# An antibody Fv against an Hpt domain-containing protein

The target was an Hpt domain-containing protein from Planctomycetota. The site comprised two largely helical stretches and their adjoining loops.

Target sequence: MADQSSRPGSGPIHSEFAGDPEMKELIELFLSELPQRIESINAAFRDGDAATLTRLTHQLRGASAGYGFPTLGSAAGEIEDRLRTLGKAAAPLALAKVSAEVNTLIDLCRRASAA

Starting Fv: VH: QVQLVQSGAEVKKPGASVKVSCKASGYTISDYGMSWVRQAPGQGLEWMGVIFKNGEIEYAQKLQGRVTMTTDTSTSTAYMELRSLRSDDTAVYYCARFFYYSLNVWGQGTTVTVSS VL: DIQMTQSPSSLSASVGDRVTITCRASEDIENVLSWYQQKPGKAPKLLIYAADKLQTGVPSRFSGSGSGTDFTLTISSLQPEDFATYYCQQFVKGGTFGQGTKLEIK

Structure prediction before any mutation:
């Protein structure tokens, strides 16, 4: 339900737990940290730092699911999975192959923060 | 002002080595990778390799075994050394800052002439 | 290695013309392609990165498009200062350049 309503447009993405008062403060904390996670993810990608990018996307994957942002979690998971396929013994340039996925994740995170 | 300033022109004989320096100013050299590109007279750009900020290096296959790239963070200077020079190594050699899988700041170039 | 083939090798155009230059990669490079301008006796200058992103300070008449293997640089209204040689570059497997396209003003 929530992932279909949050995917197609350019509008804000809301937590599927937005209606739960117990989750309100936790969702707000997650969203407040999201700009820093975006900056860190972009820097790791920019620099060809596969180990850091894998760690950051893994962490975001789990946190996104936990706070009701399955679209963000799926986008982070796609990057993590691609890196395991591409980046084992490969030079840092192999990260170039996830450029589109990184851009998508950053866009989704910005749309979640705008809500 | 972000700037890359390279060492002066070199004239070498076949079999010698050349080491070109590239001094960075206006930014912290260890925050970015550095690539080297050469251009023979009247020819296009030829990529030589890249050293990443984490110290990992990829050289062009054609040059593997003859080229060494290093960075000295204490002097904010990158180096490229090309060994066993041949006449077809005559070119202008550029350093360029690696950023987002592109080269966004370039040095002025260093002419290396290899002749007997 | 990934080979980059530019077309045409040279072209002549008039001020105000719309100019397109193409670059083809020998294998899928997604959007990891950059375009450079080089004037005689000068270092290259980055115009476009990530296929379609305009580098800071580059005029908006320059644009890039494409993904996968086929890419285009467009100059929407050619200016006298655009006389130069243009190169594409991939940074997926090594950092190979195209052979260049020389743009001459008629």
């Amino acid at each position: 339900m929530a992932d279909q309503s949050s995917r197609p447009g350019s509008g804000p993405i809301h937590s599927e737990f937005a209606g739960d008062p117990e989750m309100k403060e936790l969702i707000e904390l997650f969203l407040s940290e999201l700009p820093q996670r975006i900056e860190s993810i972009n820097a790791a990608f920019r620099d060809g730092d596969a180990a850091t990018l894998t760690r950051l996307t893994h962490q975001l994957r789990g946190a996104s699911a936990g706070y009701g942002f399955p679209t963000l979690g799926s986008a982070a998971g796609e990057i993590e999975d691609r890196l395991r396929t591409l980046g084992k013994a490969a030079a840092p340039l192999a990260l170039a192959k996830v450029s589109a996925e990184v851009n998508t994740l950053i866009d989704l995170c910005r749309r979640a923060s705008a809500a | 002002q972000v700037q890359l300033v390279q060492s002066g022109a070199e004239v070498k004989k076949p079999g010698a080595s050349v080491k070109v320096s590239c001094k960075a100013s206006g930014y912290t050299i260890s925050d970015y990778g550095m690539s080297w590109v050469r251009q023979a007279p009247g020819q296009g750009l030829e990529w030589m390799g890249v050293i990443f900020k984490n110290g990992e290096i990829e050289y062009a296959q054609k040059l593997q075994g003859r080229v060494t790239m290093t960075t000295d963070t204490s002097t904010s200077t990158a180096y490229m050394e090309l060994r066993s020079l041949r006449s077809d190594d005559t070119a202008v050699y550029y350093c360029a800052r690696f950023f987002y899988y592109s080269l966004n700041v370039w040095g002025q170039g260093t002419t290396v002439t290899v002749s007997s | 290695d990934i080979q980059m083939t530019q077309s045409p090798s040279s072209l002549s155009a008039s001020v105000g013309d719309r100019v397109t230059i193409t670059c083809r990669a020998s294998e899928d490079i997604e959007n990891v392609l950059s375009w450079y301008q080089q004037k005689p006796g000068k270092a290259p200058k980055l115009l476009i990165y990530a296929a379609d992103k305009l580098q800071t300070g580059v005029p908006s008449r320059f644009s890039g498009s494409g993904s996968g293997t086929d890419f285009t640089l467009t100059i929407s209204s050619l200016q006298p200062e655009d006389f130069a040689t243009y190169y594409c570059q991939q940074f997926v497997k090594g950092g190979t350049f195209g052979q260049g396209t020389k743009l001459e003003i008629k």

Residues marked H: and L: belong to the antibody's heavy and light chains, each numbered sequentially; unprefixed residues are the target's. The site ran from Phe45 to Asp49 and from Ala91 to Asn103. Every structure and every change in binding was computed, not measured. Each trial started from the best design so far, the incumbent.

## CDR-H3 and CDR-L3

The first trial changed H:tyrosine 101 to serine, and the predicted interaction was weakened. This CDR-H3 tyrosine had hydrogen-bonded to the Phe45 backbone and packed against Phe45, Leu93, Leu95 and Ala96. The variant could not be placed reliably, but serine is presumably too short to span that hydrophobic patch.

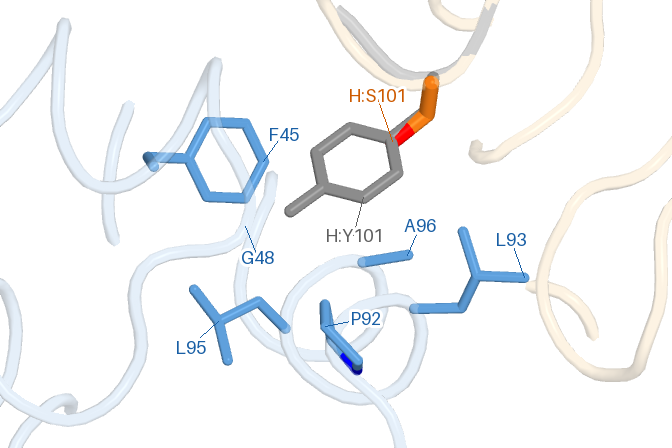
H:Tyr101 to serine, overlaid on the earlier pose near Phe45, Leu93, Leu95 and Ala96, with the old side chain gray, the new one orange and target residues blue. The close-ups each come from a single predicted structure, whose polar contacts are dashed; only those that persist from model to model count as bonds in the text.

Changing L:valine 92 to leucine would, on this prediction, make binding little different. Either side chain lay against Lys97 from CDR-L3, so the extra carbon apparently bought nothing. Elsewhere, H:Tyr32 reached Arg46, L:Asp28 lost its backbone hydrogen bond to Lys97, and L:Glu30 no longer sat close to Glu101.

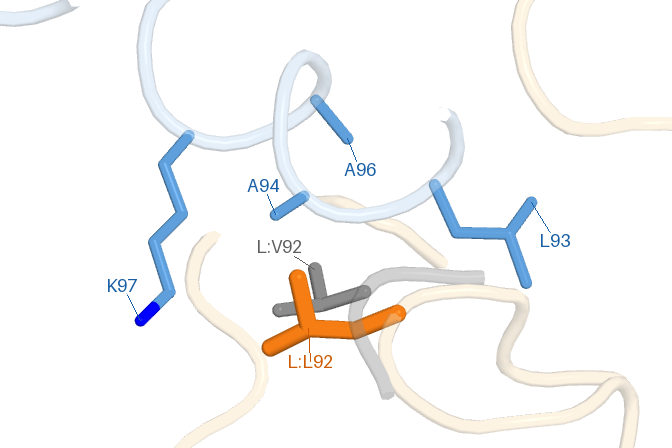
L:Val92 to leucine, with Leu93, Ala94, Ala96 and Lys97.

## CDR-H2 and its neighbors across the site

With H:phenylalanine 52 to lysine and L:asparagine 31 to serine together, predicted binding was impaired. The ring had rested on Pro92 and Leu93, and the asparagine had hydrogen-bonded to Ser99. No dependable pose emerged; a charge beside nonpolar residues or a shortened polar side chain could each have been responsible.

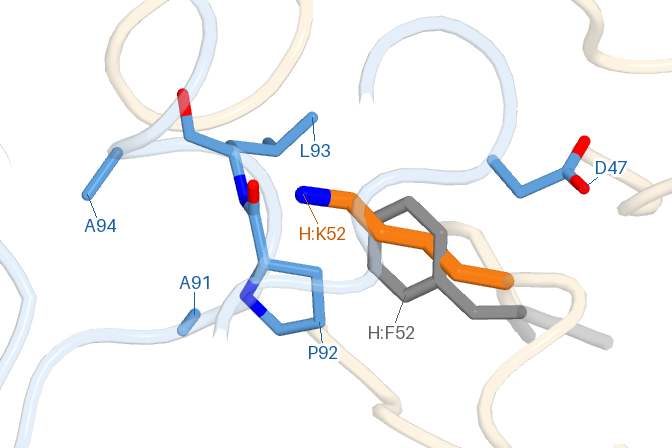
H:Phe52 to lysine, overlaid on the earlier pose near Asp47, Pro92 and Leu93.

In the H:glutamate 58 to histidine variant, modelled recognition was poorer than in the incumbent. The glutamate had packed against Leu93. Histidine's placement was uncertain, and the contacts did not explain the loss.

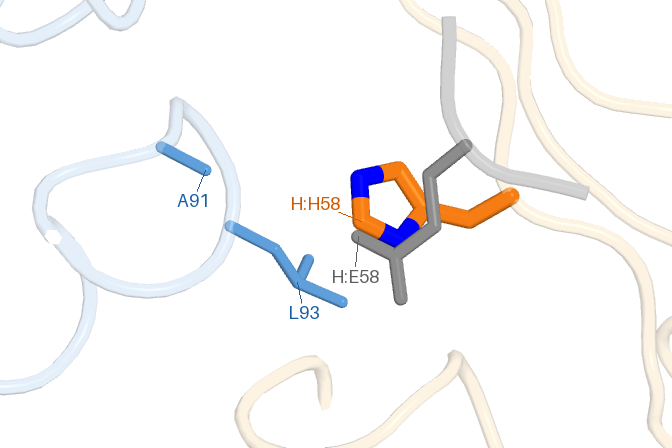
H:Glu58 to histidine, with Ala91 and Leu93.

Changing H:lysine 53 to arginine along with H:tyrosine 100 to arginine weakened the computed interaction. The lysine had formed a salt bridge with Asp47, while the tyrosine had hydrogen-bonded to Asn42 and packed against Phe45 and Arg46. Arginine could in principle keep the bridge, but at position 100 it might repel Arg46. With two changes and no trustworthy pose, that remained conjecture.

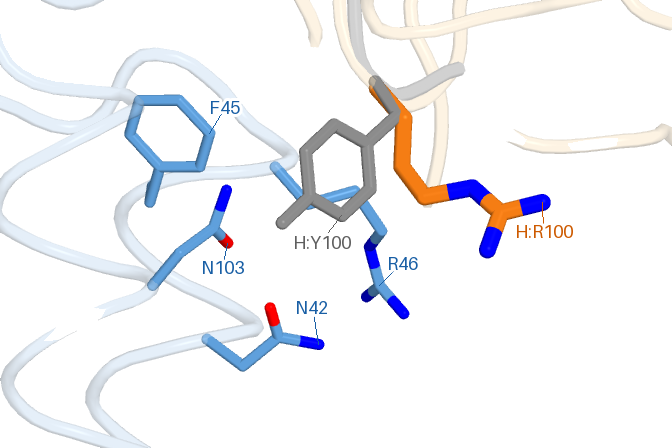
H:Tyr100 to arginine, overlaid on the earlier pose near Asn42, Phe45 and Arg46.

The prediction for H:phenylalanine 99 to asparagine was weaker binding. The ring had lain against Arg46, and the variant found no convincing pose. An aromatic face suits arginine's flat, charged end, and a small amide is probably a poor substitute.

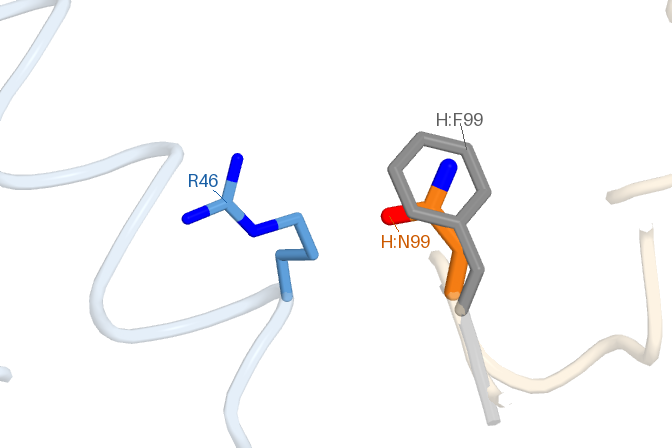
H:Phe99 to asparagine, with Arg46.

## Around Leu93, Lys97 and Ser99

Under L:glutamate 30 to serine plus L:valine 92 to serine, predicted binding improved, and this became the incumbent. The glutamate had bridged to Arg82 and packed against Lys97, but lay near the like-charged Glu101; the valine had also met Lys97. Both serines only grazed the target, and the H:Tyr100–Asn42 and L:Asp28–Lys97 hydrogen bonds disappeared. Relief of repulsion or crowding may have helped, although the contacts alone did not account for the gain.

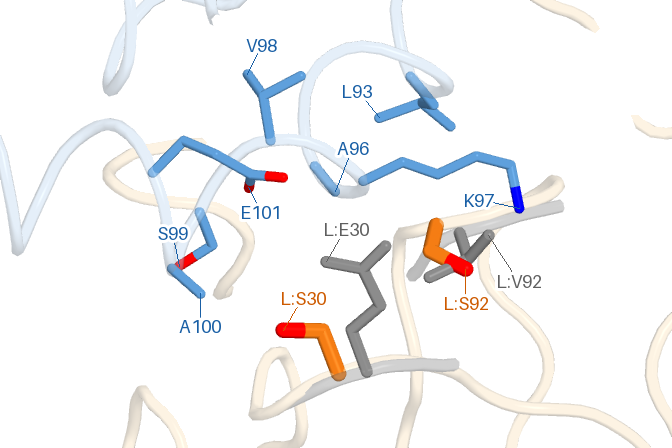
L:Glu30 and L:Val92 to serine, with Leu93, Ala96, Lys97, Ser99, Ala100 and Glu101.

In the H:glutamate 58 to arginine variant, modelled recognition was about equal to the incumbent's, which stayed. Glutamate had packed against Ala91 and Leu93; arginine met Pro92 and Leu93 and hydrogen-bonded to the Ala89 backbone. H:Tyr100 regained Asn42 and H:Phe98 shifted from Leu93 to Asp47, while H:Trp47 left Leu93 and H:Tyr101 lost its hydrogen bond. Since either charge served and histidine had not, a long, flexible side chain seemed to matter more than its sign.

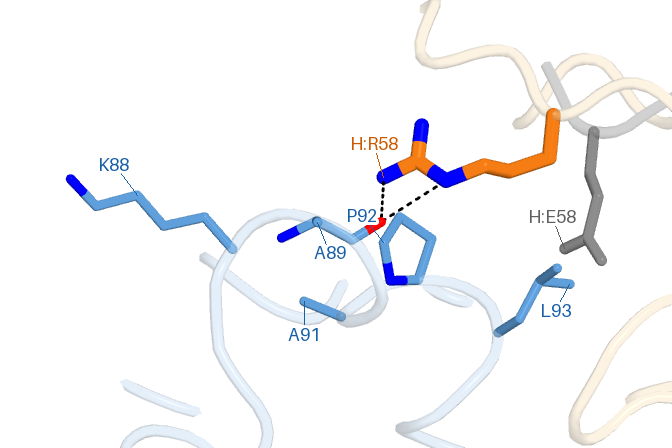
H:Glu58 to arginine, with Ala89, Ala91, Pro92 and Leu93.

Combining H:phenylalanine 99 to tyrosine with L:asparagine 31 to aspartate strengthened the predicted interaction, and both were carried forward. Tyrosine kept a ring on Arg46. Aspartate retained the hydrogen bond to Ser99 and added one to Asn103, as befits a carboxylate facing two donors, and H:Glu58 gained contact with Pro92. The extra bond was a plausible cause, though neither change was tested alone.

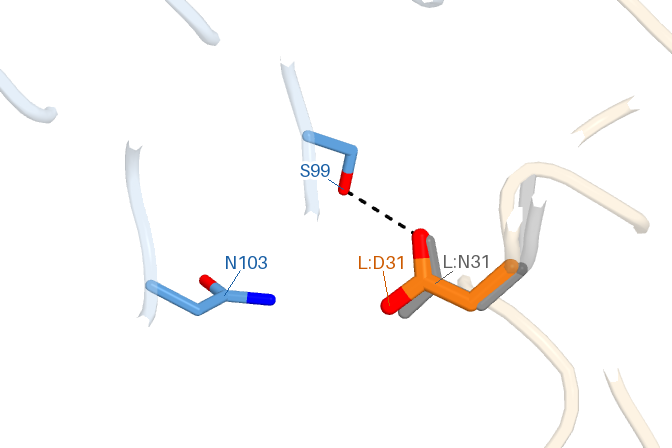
L:Asn31 to aspartate, with Ser99 and Asn103.

On the next prediction, H:phenylalanine 52 to leucine would make binding stronger, and it joined the incumbent. The ring had packed against Gly48, Pro92 and Leu93, whereas leucine kept only Gly48. Fewer contacts did not explain a gain; perhaps a smaller nonpolar side chain let CDR-H2 settle more easily.

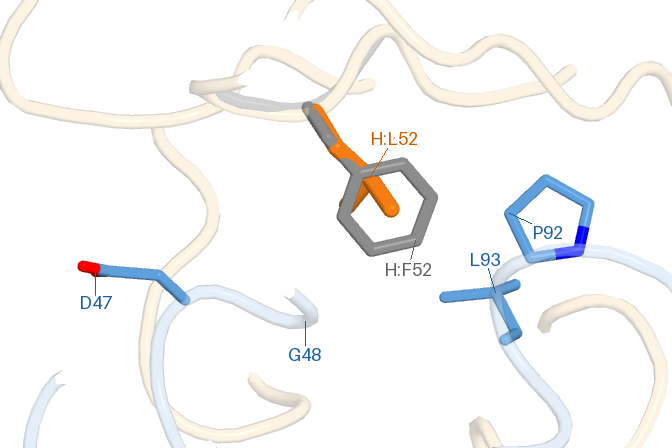
H:Phe52 to leucine, with Asp47, Gly48, Pro92 and Leu93.

## CDR-H3 against Phe45 and Arg46

Computed binding was roughly preserved under H:tyrosine 101 to phenylalanine with L:serine 30 to alanine, so the incumbent stood. Phenylalanine gave up the hydrogen bond to the Phe45 backbone but kept Phe45 and Ala96 and picked up Leu93 and Leu95. Alanine, like serine, merely brushed the surface near Ser99. The ring at H:101 appeared to matter more than its hydroxyl.

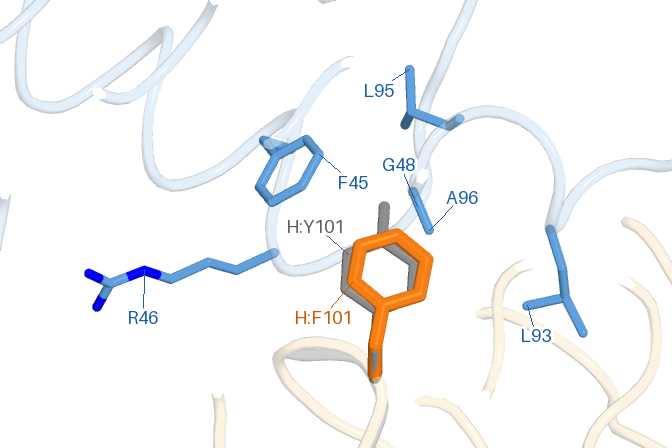
H:Tyr101 to phenylalanine, with Phe45, Leu93, Leu95 and Ala96.

In the H:tyrosine 99 to asparagine variant, predicted recognition fell below the incumbent's. Tyrosine had packed against Arg46, which asparagine scarcely reached. Asparagine had now lost to both aromatic residues here, supporting the case for a ring.

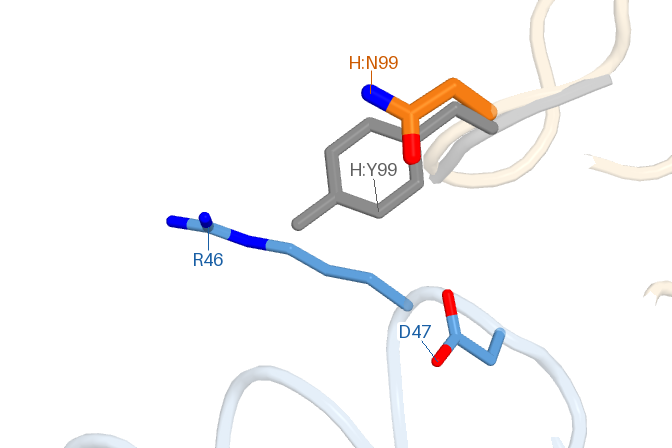
H:Tyr99 to asparagine, with Arg46 and Asp47.

With H:tyrosine 101 to leucine and L:serine 30 to glycine, the modelled interaction was greatly weakened. Tyrosine had engaged Phe45 and Ala96, serine had hardly made contact, and the variant had no reliable placement. Leucine may not fill the space of a flat ring, though glycine could also have loosened CDR-L1.

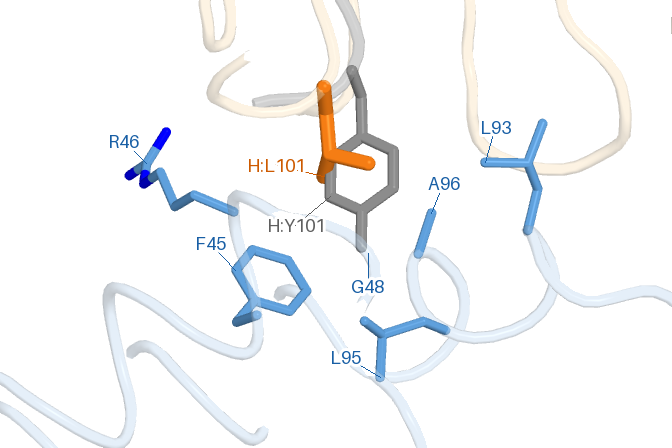
H:Tyr101 to leucine, with Phe45, Leu93, Leu95 and Ala96.

Changing H:phenylalanine 98 to leucine and H:tyrosine 101 to aspartate would, by the calculation, make binding far weaker. The rings had covered Leu93 and the Phe45–Ala96 patch, respectively, and no credible pose survived. Burying a carboxylate there would probably be costly, but losing the ring on Leu93 may have contributed.

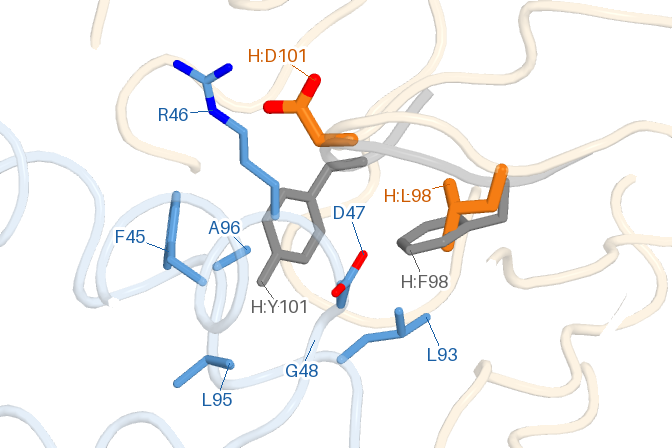
H:Tyr101 to aspartate and H:Phe98 to leucine, overlaid on the earlier pose near Phe45, Leu93, Leu95 and Ala96.

Under H:valine 50 to proline with H:tyrosine 99 to isoleucine, predicted binding was severely impaired. Valine had packed against Leu93 and tyrosine against Arg46; the variant's position was unresolved. Proline might distort the strand entering CDR-H2, and isoleucine offers arginine no aromatic face, but their effects could not be separated.

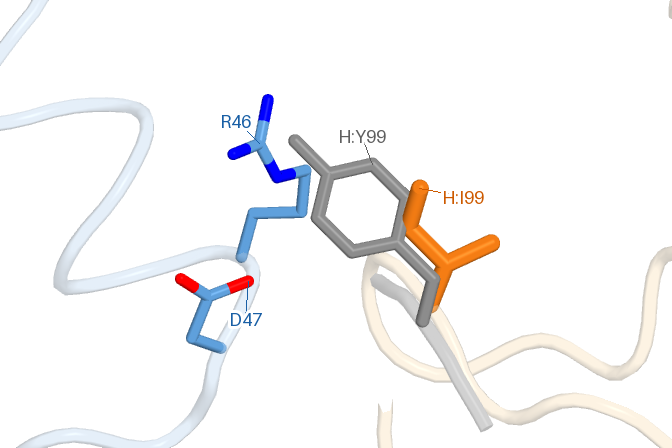
H:Tyr99 to isoleucine, with Arg46 and Asp47.

## The whole interface

The best design carried H:Leu52, H:Tyr99, L:Ser30, L:Asp31 and L:Ser92. It was predicted to bind far better than the starting Fv, with moderate confidence in the modelled interface.

Final Fv: VH: QVQLVQSGAEVKKPGASVKVSCKASGYTISDYGMSWVRQAPGQGLEWMGVILKNGEIEYAQKLQGRVTMTTDTSTSTAYMELRSLRSDDTAVYYCARFYYYSLNVWGQGTTVTVSS VL: DIQMTQSPSSLSASVGDRVTITCRASEDISDVLSWYQQKPGKAPKLLIYAADKLQTGVPSRFSGSGSGTDFTLTISSLQPEDFATYYCQQFSKGGTFGQGTKLEIK

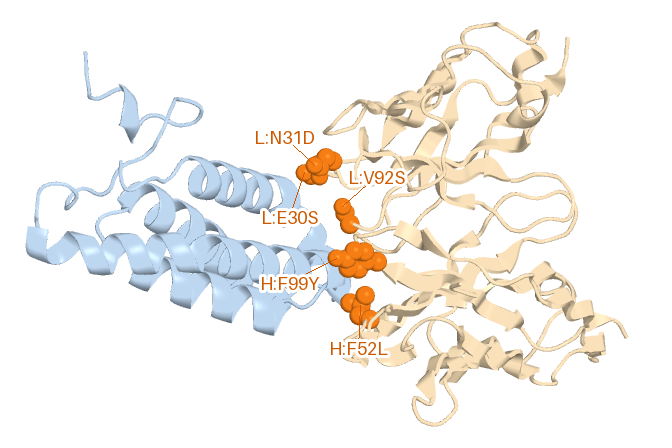
The final complex, with the target pale blue, the binder pale orange and side chains that differ from the start as orange spheres.

The predictions favored aromatic rings at H:101, against Phe45 and Ala96, and at H:99, against Arg46. Leu93 was surrounded by H:Trp47, H:Val50, H:Phe98, L:Phe91 and H:Glu58, the last replaceable by a similarly flexible arginine. H:Lys53 paired with Asp47 and H:Tyr100 met Arg46, although these two were only ever changed together. At the edges, the models preferred leucine at H:52 and, within paired changes, aspartate at L:31 facing Ser99 and Asn103 and small neutral residues at L:30 and L:92.

They argued against nonaromatic residues at H:99 or H:101 and histidine at H:58. On evidence from paired changes only, they also cautioned against lysine at H:52, proline at H:50, glycine at L:30, leucine at H:98 and arginine at H:100.